An arginine on a β-strand stood out in this binding site, held between glutamates and a phenylalanine from an antibody light chain. It belonged to the target, the protein component of ribonuclease P from Taylorella.

The target sequence was: MLSNEESSFSKRVRLLNPSEFDQVFKKRMIKRGVFLTLHYSKNDFDYPRLGLVIAKKFFKKAVQRNAIKRILREEFRVRKLQLSSNDYVFRAHKALPPMTLTELKRITKTDVLDLFNRIERNDK

The starting antibody Fv was: VH: QVQLQESGAELMKPGASVKLSCKTSGYTFPLRIEEWLKQRPGHGLEWVGEIIEAFSVPKYNEKFKGRATFTADTSSNMAYMQLSSLTTEDSAIYYCARESLDDWGFLGYWGQGTSVTVSS VL: DIVMTQSPSSLSVSAGEKVTLSCKSSQSLDPEEFPEHNLAWYQQKPGQAPKLLIYGGSDRASGVPDRFTGSGSGTDFTLTISSVQAEDLAVYYCQNYETDPYTFGAGTKLELK

Here is the predicted structure of the unmutated complex.
């Protein structure tokens, strides 16, 4: 039986190619959070897409990068029906001080929710 | 409008500790990052560190680690910096600052500064 | 730590003149993964807190007049004031915000005459 996560986050909603990322970055539409920057650009589809850039220079442990990515995908997935038809790229822009994985997850979720909320206010 | 209001001037003796405060108004909750900076005459500006206020997670410039302590009280919109083991080299103006909310800039909002004088 | 070197340390000019202030960093301020410049310029008038002038190397903060222009990339950055006015008398600082500690230059003091 396929998991809901796998069935909900298909390749169709992901940015995969460097050129797709570059198109979003070129628009220079951003919101800057605590450690994540949200880049966004209107796309030509009827649905939002997600790209992630969590550089190893900021988060050296794979468990950290994977925890951040899982939260980003989950928050995108649950908001997908409410999001505008944009390409959204989350990029880590700084390291955080040493902390527990639980603390990292909490900060990540707060940052993501704040960034999506600020986008929604601007779209109105 | 966002305003940062800092505590008043402090006259201190070497070896003492001082606690500076910064009150933020005009932000929506949750509070984000509070930055602290030091400015000595003739030495320019120095980053002391920052705190992620909602989670009380500080990060310090190594030059101040062990002497500086950042805290925050989100219920009163206050951030604090305590600096211990004061020397005359700690005589400076100390600023609190914050990133602009909806632009690319780094430090878009600044407090008025707190003068700390350390003399024997 | 990224060392920020500003030049000149002071500059005396006549009103209406064009001035160019230099800021050099010991390491690139351009993130590898994204085309931006993590450099800011601040203006500080006597008795006042610094005021954000330029961010991203070239973007003016809200309310900053057009005569202020930031340019440059990598390790070499420039602040240009196209026609200096009396209210521009200040010390100008550049700042790295690419990596902590977020270091500042020593400042350039701008004076008239």
């Amino acid at each position: 039986m396929l998991s809901n996560e796998e069935s909900s986050f298909s390749k169709r909603v992901r940015l995969l190619n460097p050129s797709e990322f570059d198109q979003v970055f070129k628009k220079r539409m951003i919101k800057r959070g605590v450690f994540l920057t949200l880049h966004y650009s209107k796309n030509d589809f009827d649905y939002p897409r997600l790209g992630l850039v969590i550089a190893k220079k900021f988060f050296k442990k794979a468990v950290q990068r994977n925890a951040i990515k899982r939260i980003l995908r989950e928050e995108f997935r649950v908001r997908k029906l409410q999001l505008s038809s944009n390409d959204y790229v989350f990029r880590a822009h700084k390291a955080l001080p040493p902390m527990t994985l639980t603390e990292l997850k909490r900060i990540t979720k707060t940052d993501v929710l704040d960034l999506f909320n600020r986008i929604e206010r601007n779209d109105k | 409008q966002v305003q940062l209001q800092e505590s008043g001037a402090e006259l201190m003796k070497p070896g003492a500790s001082v606690k500076l405060s910064c009150k933020t108004s005009g932000y929506t909750f949750p509070l984000r990052i509070e930055e602290w900076l030091k400015q000595r005459p003739g030495h320019g500006l120095e980053w002391v560190g920052e705190i992620i206020e909602a989670f009380s997670v500080p990060k310090y410039n190594e030059k101040f680690k062990g002497r500086a302590t950042f805290t925050a009280d989100t219920s009163s919109n206050m951030a604090y910096m305590q600096l211990s083991s004061l020397t005359t080299e700690d005589s400076a103006i100390y600023y609190c600052a914050r990133e602009s909310l909806d632009d690319w800039g780094f430090l878009g909002y600044w407090g008025q500064g707190t003068s700390v004088t350390v003399s024997s | 730590d990224i060392v920020m070197t500003q030049s000149p340390s002071s500059l005396s000019v006549s009103a209406g003149e064009k001035v160019t202030l230099s800021c050099k960093s010991s390491q690139s301020l351009d993130p590898e993964e994204f085309p931006e410049h993590n450099l800011a310029w601040y203006q500080q008038k006597p008795g006042q807190a610094p005021k954000l002038l330029i961010y991203g190397g070239s973007d003016r903060a809200s309310g900053v007049p057009d005569r202020f222009t930031g340019s440059g990339s990598g390790t070499d950055f420039t602040l240009t004031i196209s026609s200096v006015q009396a209210e521009d008398l200040a010390v100008y600082y550049c700042q790295n915000y690419e990596t902590d500690p977020y270091t500042f230059g020593a400042g350039t003091k701008l004076e008239l005459k």

All structures and outcomes described here were computed, and none was confirmed by experiment. The prefixes H: and L: mark the binder's heavy and light chains, and target residues, such as that arginine, Arg91, have none. Numbering runs sequentially along each chain. Each variant was built on the best design so far, called the parent sequence.

The first variant made two replacements in CDR-L1, L:Glu33→Thr and L:Phe34→Tyr. The glutamate had lain against Val53 and formed salt bridges with Lys57 and Arg91, while the phenylalanine had rested on Phe25, His39 and Arg91. The pair amounted to a severe downgrade in predicted binding and was dropped. No reliable binding arrangement emerged. Lost charge pairing or an awkwardly placed hydroxyl could have been responsible.

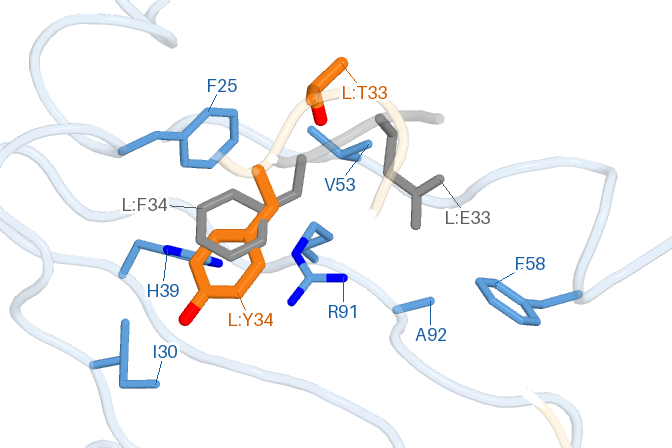
L:Glu33→Thr and L:Phe34→Tyr are shown near Phe25, His39, Val53 and Arg91, with old side chains gray, new ones orange and target residues blue. These views use one predicted model apiece and draw its polar contacts as dashes; some don't hold up in repeat predictions, and the text doesn't count them.

The next variant combined H:Arg32→Lys and H:Ile33→Leu in CDR-H1 with H:Phe55→Asp in CDR-H2. The arginine had paired with Asp114, the isoleucine had touched Val34, and the ring had covered Arg106, Ile107 and Thr110 on a target helix. Benchmarked against the parent sequence, it ranked far lower for predicted binding. Its placement was uncertain, but a small, charged aspartate was probably a poor substitute for a ring on nonpolar surface.

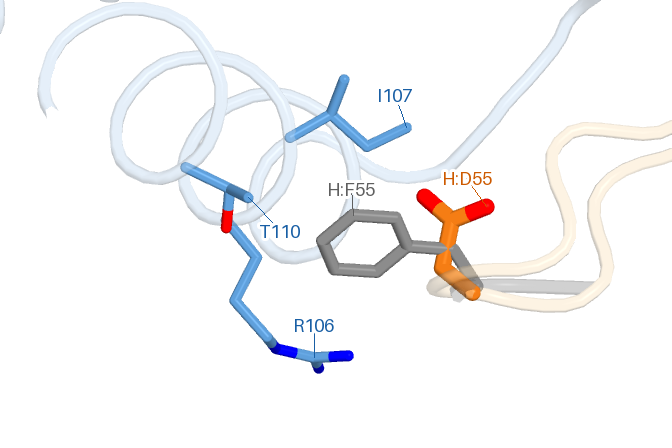
H:Phe55→Asp is shown beside Arg106, Ile107 and Thr110, with the variant laid onto the parent's pose.

H:Ile52→Pro, H:Phe55→Tyr and H:Glu99→Ser altered, respectively, a CDR-H2 contact with Val34, the ring on the helix and a CDR-H3 salt bridge to target Arg32. With these in place, predicted binding fell steeply. The complex could not be modelled with confidence. Proline may have distorted CDR-H2, and serine removed a complementary charge, but the effects could not be separated.

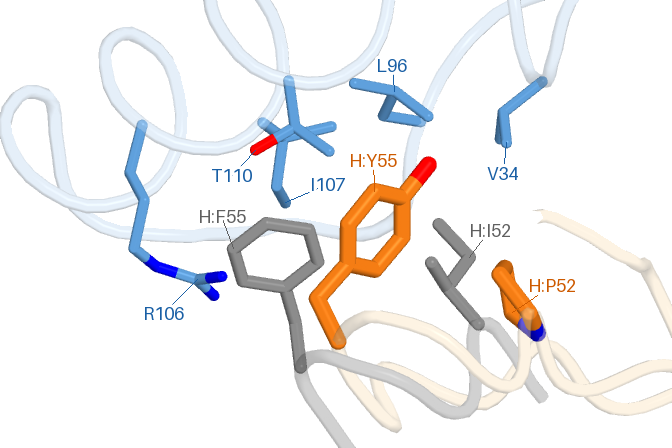
H:Phe55→Tyr and H:Ile52→Pro are shown with Val34, Leu96, Arg106, Ile107 and Thr110.

Another variant carried H:Pro30→Leu, H:Val57→Lys and H:Asp102→Gln. Of the old residues, only the CDR-H2 valine had a steady partner, Pro97. These replacements yielded a binder predicted to be about equivalent to the parent sequence, which was retained. The lysine lay along Pro97 and Met99 and paired with Glu103, and H:Leu30 made a backbone hydrogen bond to Asp114, while H:Phe55 lost Thr110. The new polar contacts may only have repaid the cost of displacing water.

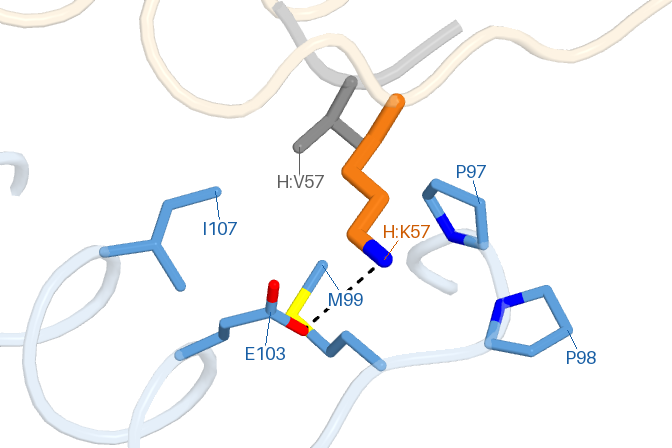
H:Val57→Lys is shown with Pro97, Met99 and Glu103.

H:Glu50→Pro in CDR-H2 and L:Glu36→Asp in CDR-L1 changed the salt-bridge partners of Lys94 and Arg91, respectively. Had they been adopted, the target would have been held much more weakly, according to the prediction. No dependable pose was found. Proline removed a charge and may have strained the backbone, while aspartate kept its charge but may have lacked the reach.

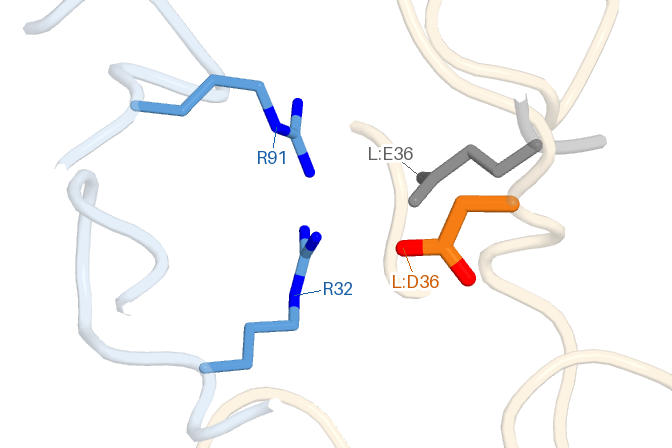
L:Glu36→Asp is shown beside target Arg32 and Arg91.

Within CDR-H3, H:Glu99→Asp shortened the partner of target Arg32, and H:Leu101→Phe enlarged a residue that had grazed Arg118. If tested, this variant would be expected to come out behind the parent sequence. Its contacts could not be assigned reliably, so reduced reach and added bulk remained only possible explanations.

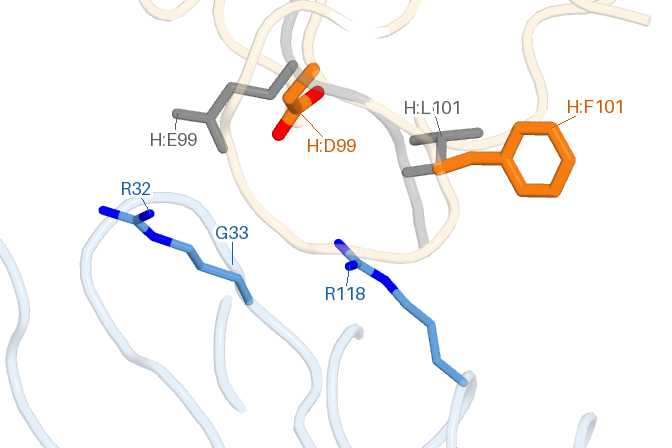
H:Leu101→Phe and H:Glu99→Asp are shown with target Arg32, Gly33 and Arg118.

H:Phe55→Trp enlarged the ring on the helix, while H:Trp104→Phe shrank a CDR-H3 ring that had leaned on Arg28 and Ile30. The exchange was a large downgrade in modelled binding, and the starting design remained the parent sequence. No trustworthy complex resulted. One possibility was that tryptophan was too bulky for the space beside Ile107.

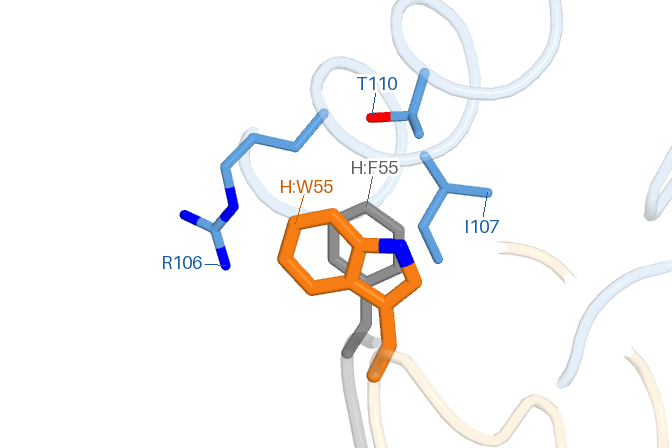
H:Phe55→Trp is shown against Arg106, Ile107 and Thr110.

H:Trp104→Pro replaced the same tryptophan, and L:Glu98→Tyr replaced the CDR-L3 salt-bridge partner of Lys57. Compared with the parent sequence, this variant ranked higher for predicted binding and took its place. Proline kept the contact with Ile30, and tyrosine lay against Lys57. The L:Glu33 salt bridge to Arg91 and the L:Tyr102 hydrogen bond to Lys94 disappeared. Proline may have stiffened the loop in a useful shape, or the tyrosine ring may have suited the hydrocarbon stem of the lysine.

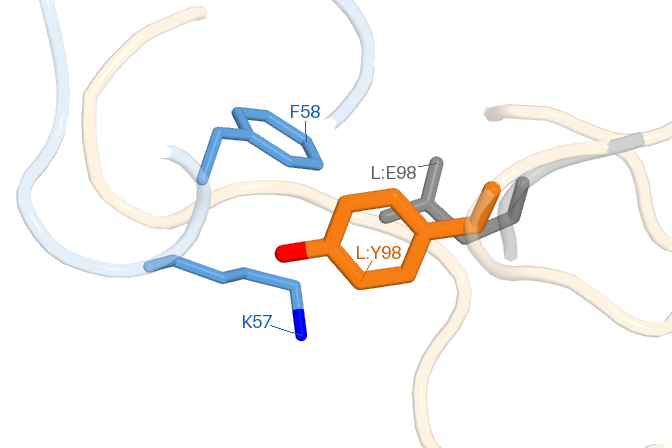
L:Glu98→Tyr is shown beside Lys57 and Phe58.

In CDR-H1, H:Leu31→Gly and H:Ile33→Phe changed residues that both touched Val34, with the leucine also reaching Thr110 and Asp111. With these in place, computed binding dropped sharply. Glycine scarcely met Val34, whereas phenylalanine reached Val34, Lys94 and Leu96. Elsewhere, H:Ile52 lost Val34, H:Phe55 lost Thr110 and H:Glu99 no longer lay against target Arg32. Removing the leucine probably left a gap, and the larger ring may have displaced its neighbours.

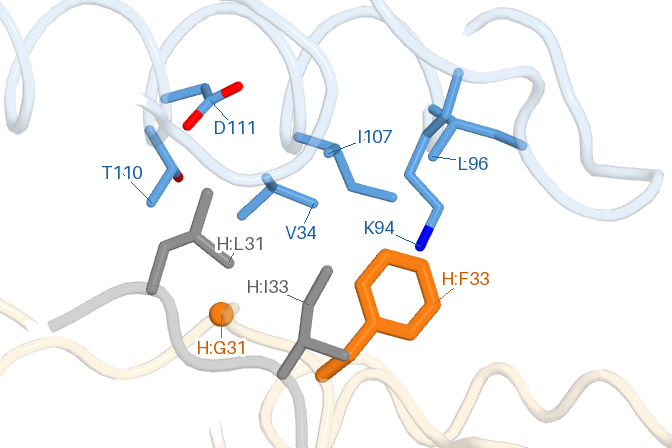
H:Ile33→Phe and H:Leu31→Gly are shown among Val34, Lys94, Leu96, Thr110 and Asp111.

H:Leu31→Lys and H:Phe55→Leu revisited the leucine and ring facing the helix, and H:Gly105→Phe changed a CDR-H3 residue that had brushed target Arg32. Applied to this binder, they yielded a looser predicted complex and were set aside. Neither the lysine nor the new phenylalanine found a lasting partner, and H:Leu55 kept only Ile107, which H:Ile52 now also touched. Thinner nonpolar coverage of the helix was a plausible cause.

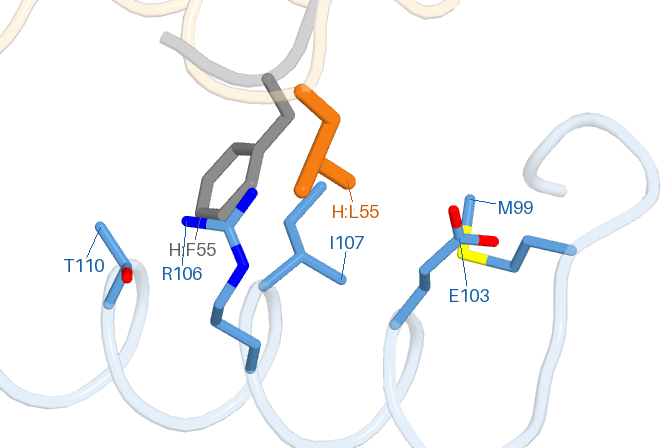
H:Phe55→Leu is shown with Met99, Glu103, Arg106, Ile107 and Thr110.

H:Arg32→Pro in CDR-H1 and H:Asp103→Tyr in CDR-H3 replaced residues with no persistent target contact in the current parent sequence. Were they adopted, the prediction ran, the target would be held more tightly, and both were carried forward. Neither new residue made a steady contact, but H:Leu31 gained Asp114 and H:Pro104 gained target Arg32, while L:Asp59 lost its salt bridge to Arg28. Direct contacts at the replaced positions did not explain the gain, which may have come from loop shape.

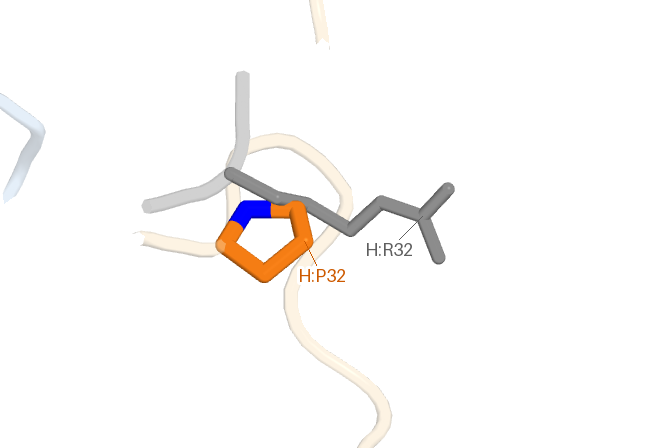
H:Arg32→Pro is shown with no target residue close enough to be drawn.

H:Phe29→Ser removed a CDR-H1 ring from Arg118, and L:Phe34→Leu removed the ring from Phe25, His39 and Arg91. Put to a test, this variant would be expected to finish far behind the parent sequence. The binder shifted on the target, the serine had no stable partner, and the leucine missed His39. Heavy-chain contacts with Val34 and Asp114 were also lost. Leucine probably filled the light-chain site less completely than a flat ring.

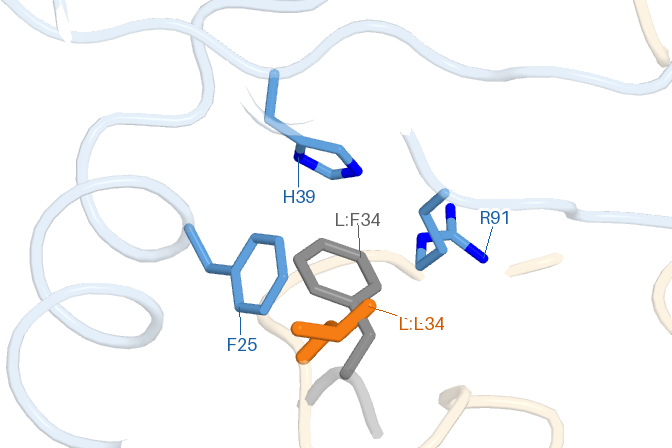
L:Phe34→Leu is shown with Phe25, His39 and Arg91.

L:Phe34→Leu was then paired with H:Pro58→Ala, at a CDR-H2 position in faint contact with Pro97. This combination was a downgrade in predicted binding and was not kept. Alanine only skimmed Pro97 and Pro98, and leucine again missed His39, although H:Glu35 gained a salt bridge to Lys94. The repeated loss suggested that the ring mattered, though neither variant isolated it.

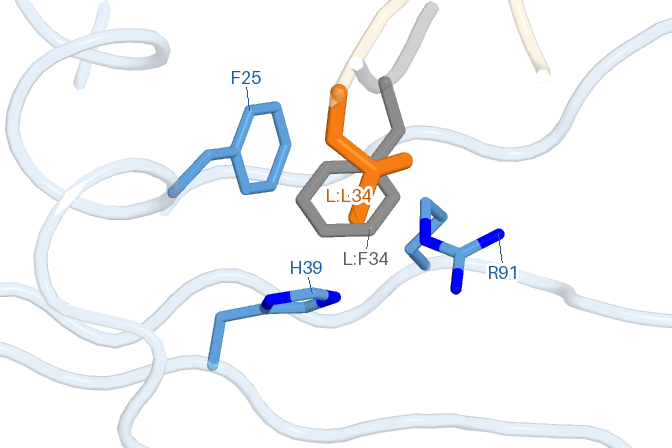
L:Phe34→Leu is shown in this variant beside Phe25, His39 and Arg91.

H:Phe29→Ser returned alongside H:Val57→Leu and H:Gly108→Ala. The phenylalanine had touched Arg118, the valine Pro97, and the CDR-H3 glycine nothing consistently. Set against the parent sequence, the variant ranked higher for modelled binding and succeeded it. Leucine reached Met99 and Glu103, serine just brushed Val34, and alanine had no steady partner. Nearby, H:Leu31 traded Asp114 for Ile107, H:Ile52 traded Val34 for Pro97, and H:Phe55 traded Thr110 for Glu103. The longer leucine may have encouraged this repacking, although the credit belonged to the set. The ring at H:29 was evidently dispensable here.

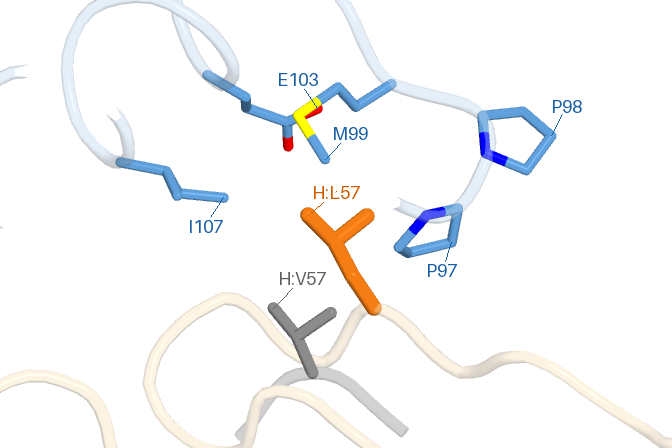
H:Val57→Leu is shown with Pro97, Met99, Glu103 and Ile107.

H:Leu57→Asn changed the residue lying on Met99 and Glu103, and H:Asp102→Leu changed a CDR-H3 residue whose backbone bonded to Arg118. With both in place, predicted binding fell a long way. Asparagine hydrogen-bonded to Glu103 and the Pro98 backbone, and the bond to Arg118 survived, but L:Thr99 lost Phe58 and L:Tyr102 lost a hydrogen bond to Lys94 that it had regained. The polar bonds may not have made up for leucine's packing, or losing an acid near Arg118 may have been costly.

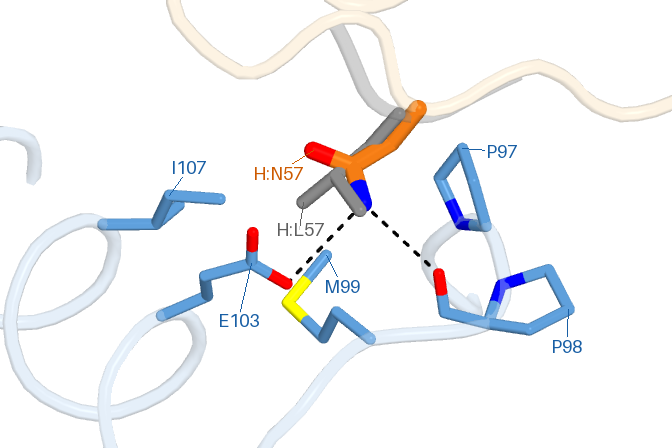
H:Leu57→Asn is shown with Pro97, Pro98, Met99 and Glu103.

In CDR-L1, L:Pro35→Trp replaced a residue whose backbone bonded to Arg28, and L:Glu36→Thr replaced an acid that by now bridged target Arg32 and Arg91. Together they yielded a much looser binder in the prediction and were discarded. Tryptophan kept the backbone bond and spread over Phe25, Lys26 and Arg28, but threonine had no regular partner. H:Leu57 also lost Glu103, H:Glu99 lost Lys94 and H:Tyr103 lost target Arg32. The added surface apparently could not offset the lost charge pairing.

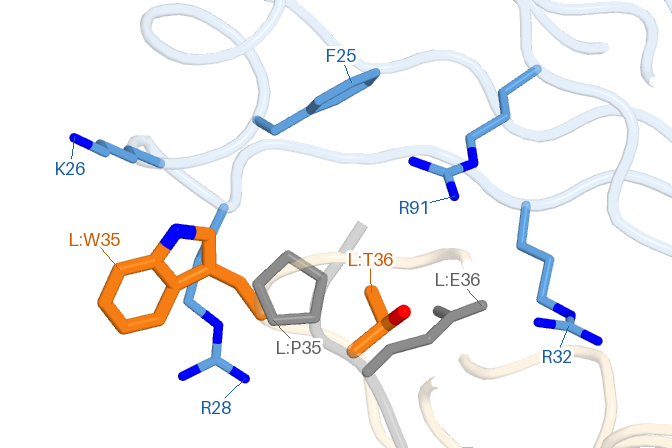
L:Pro35→Trp and L:Glu36→Thr are shown with target Phe25, Lys26, Arg28, Arg32 and Arg91.

The best design overall was: VH: QVQLQESGAELMKPGASVKLSCKTSGYTSPLPIEEWLKQRPGHGLEWVGEIIEAFSLPKYNEKFKGRATFTADTSSNMAYMQLSSLTTEDSAIYYCARESLDYPGFLAYWGQGTSVTVSS VL: DIVMTQSPSSLSVSAGEKVTLSCKSSQSLDPEEFPEHNLAWYQQKPGQAPKLLIYGGSDRASGVPDRFTGSGSGTDFTLTISSVQAEDLAVYYCQNYYTDPYTFGAGTKLELK

It carried H:Phe29→Ser, H:Arg32→Pro, H:Val57→Leu, H:Asp103→Tyr, H:Trp104→Pro, H:Gly108→Ala and L:Glu98→Tyr. Its predicted binding was far better than that of the starting design, and its interface was modelled with confidence.

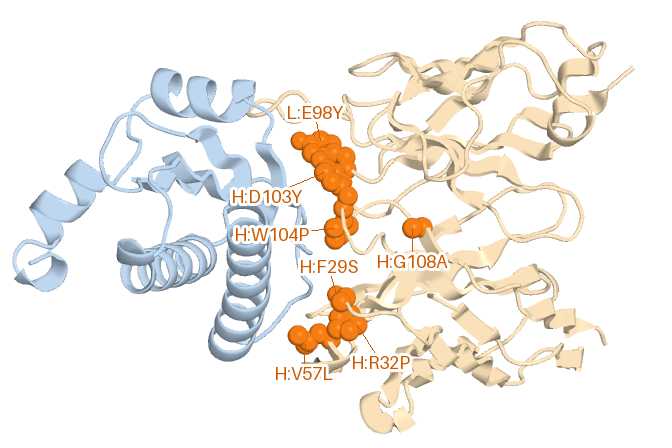
The whole final complex is shown with the target pale blue, the binder pale orange and the side chains that differ from the start as orange spheres.

Because replacements always came in groups, preferences at single positions remained inferences. Against the target's basic residues, the predictions favored glutamates: L:Glu33 and L:Glu36 at Arg91, the latter also reaching target Arg32, and H:Glu50 and H:Glu99 at Lys94. They favored phenylalanine at L:34, against Phe25, His39 and Arg91, and at H:55, against the helix around Ile107. Medium aliphatic side chains at H:31, H:33, H:52 and H:57 covered Val34, Pro97, Met99 and Ile107. The favored design also placed tyrosine at L:98 against Lys57 and Phe58, and tyrosine and proline at H:103 and H:104 against target Arg32.

The predictions disfavored variants that shortened or removed those glutamates, exchanged either phenylalanine even for another aromatic residue, or put glycine or lysine at H:31. Extra bulk and extra hydrogen bonds were no assurance of a gain. What fared best was closely fitted nonpolar packing around long acidic side chains that reached the target's positive charges.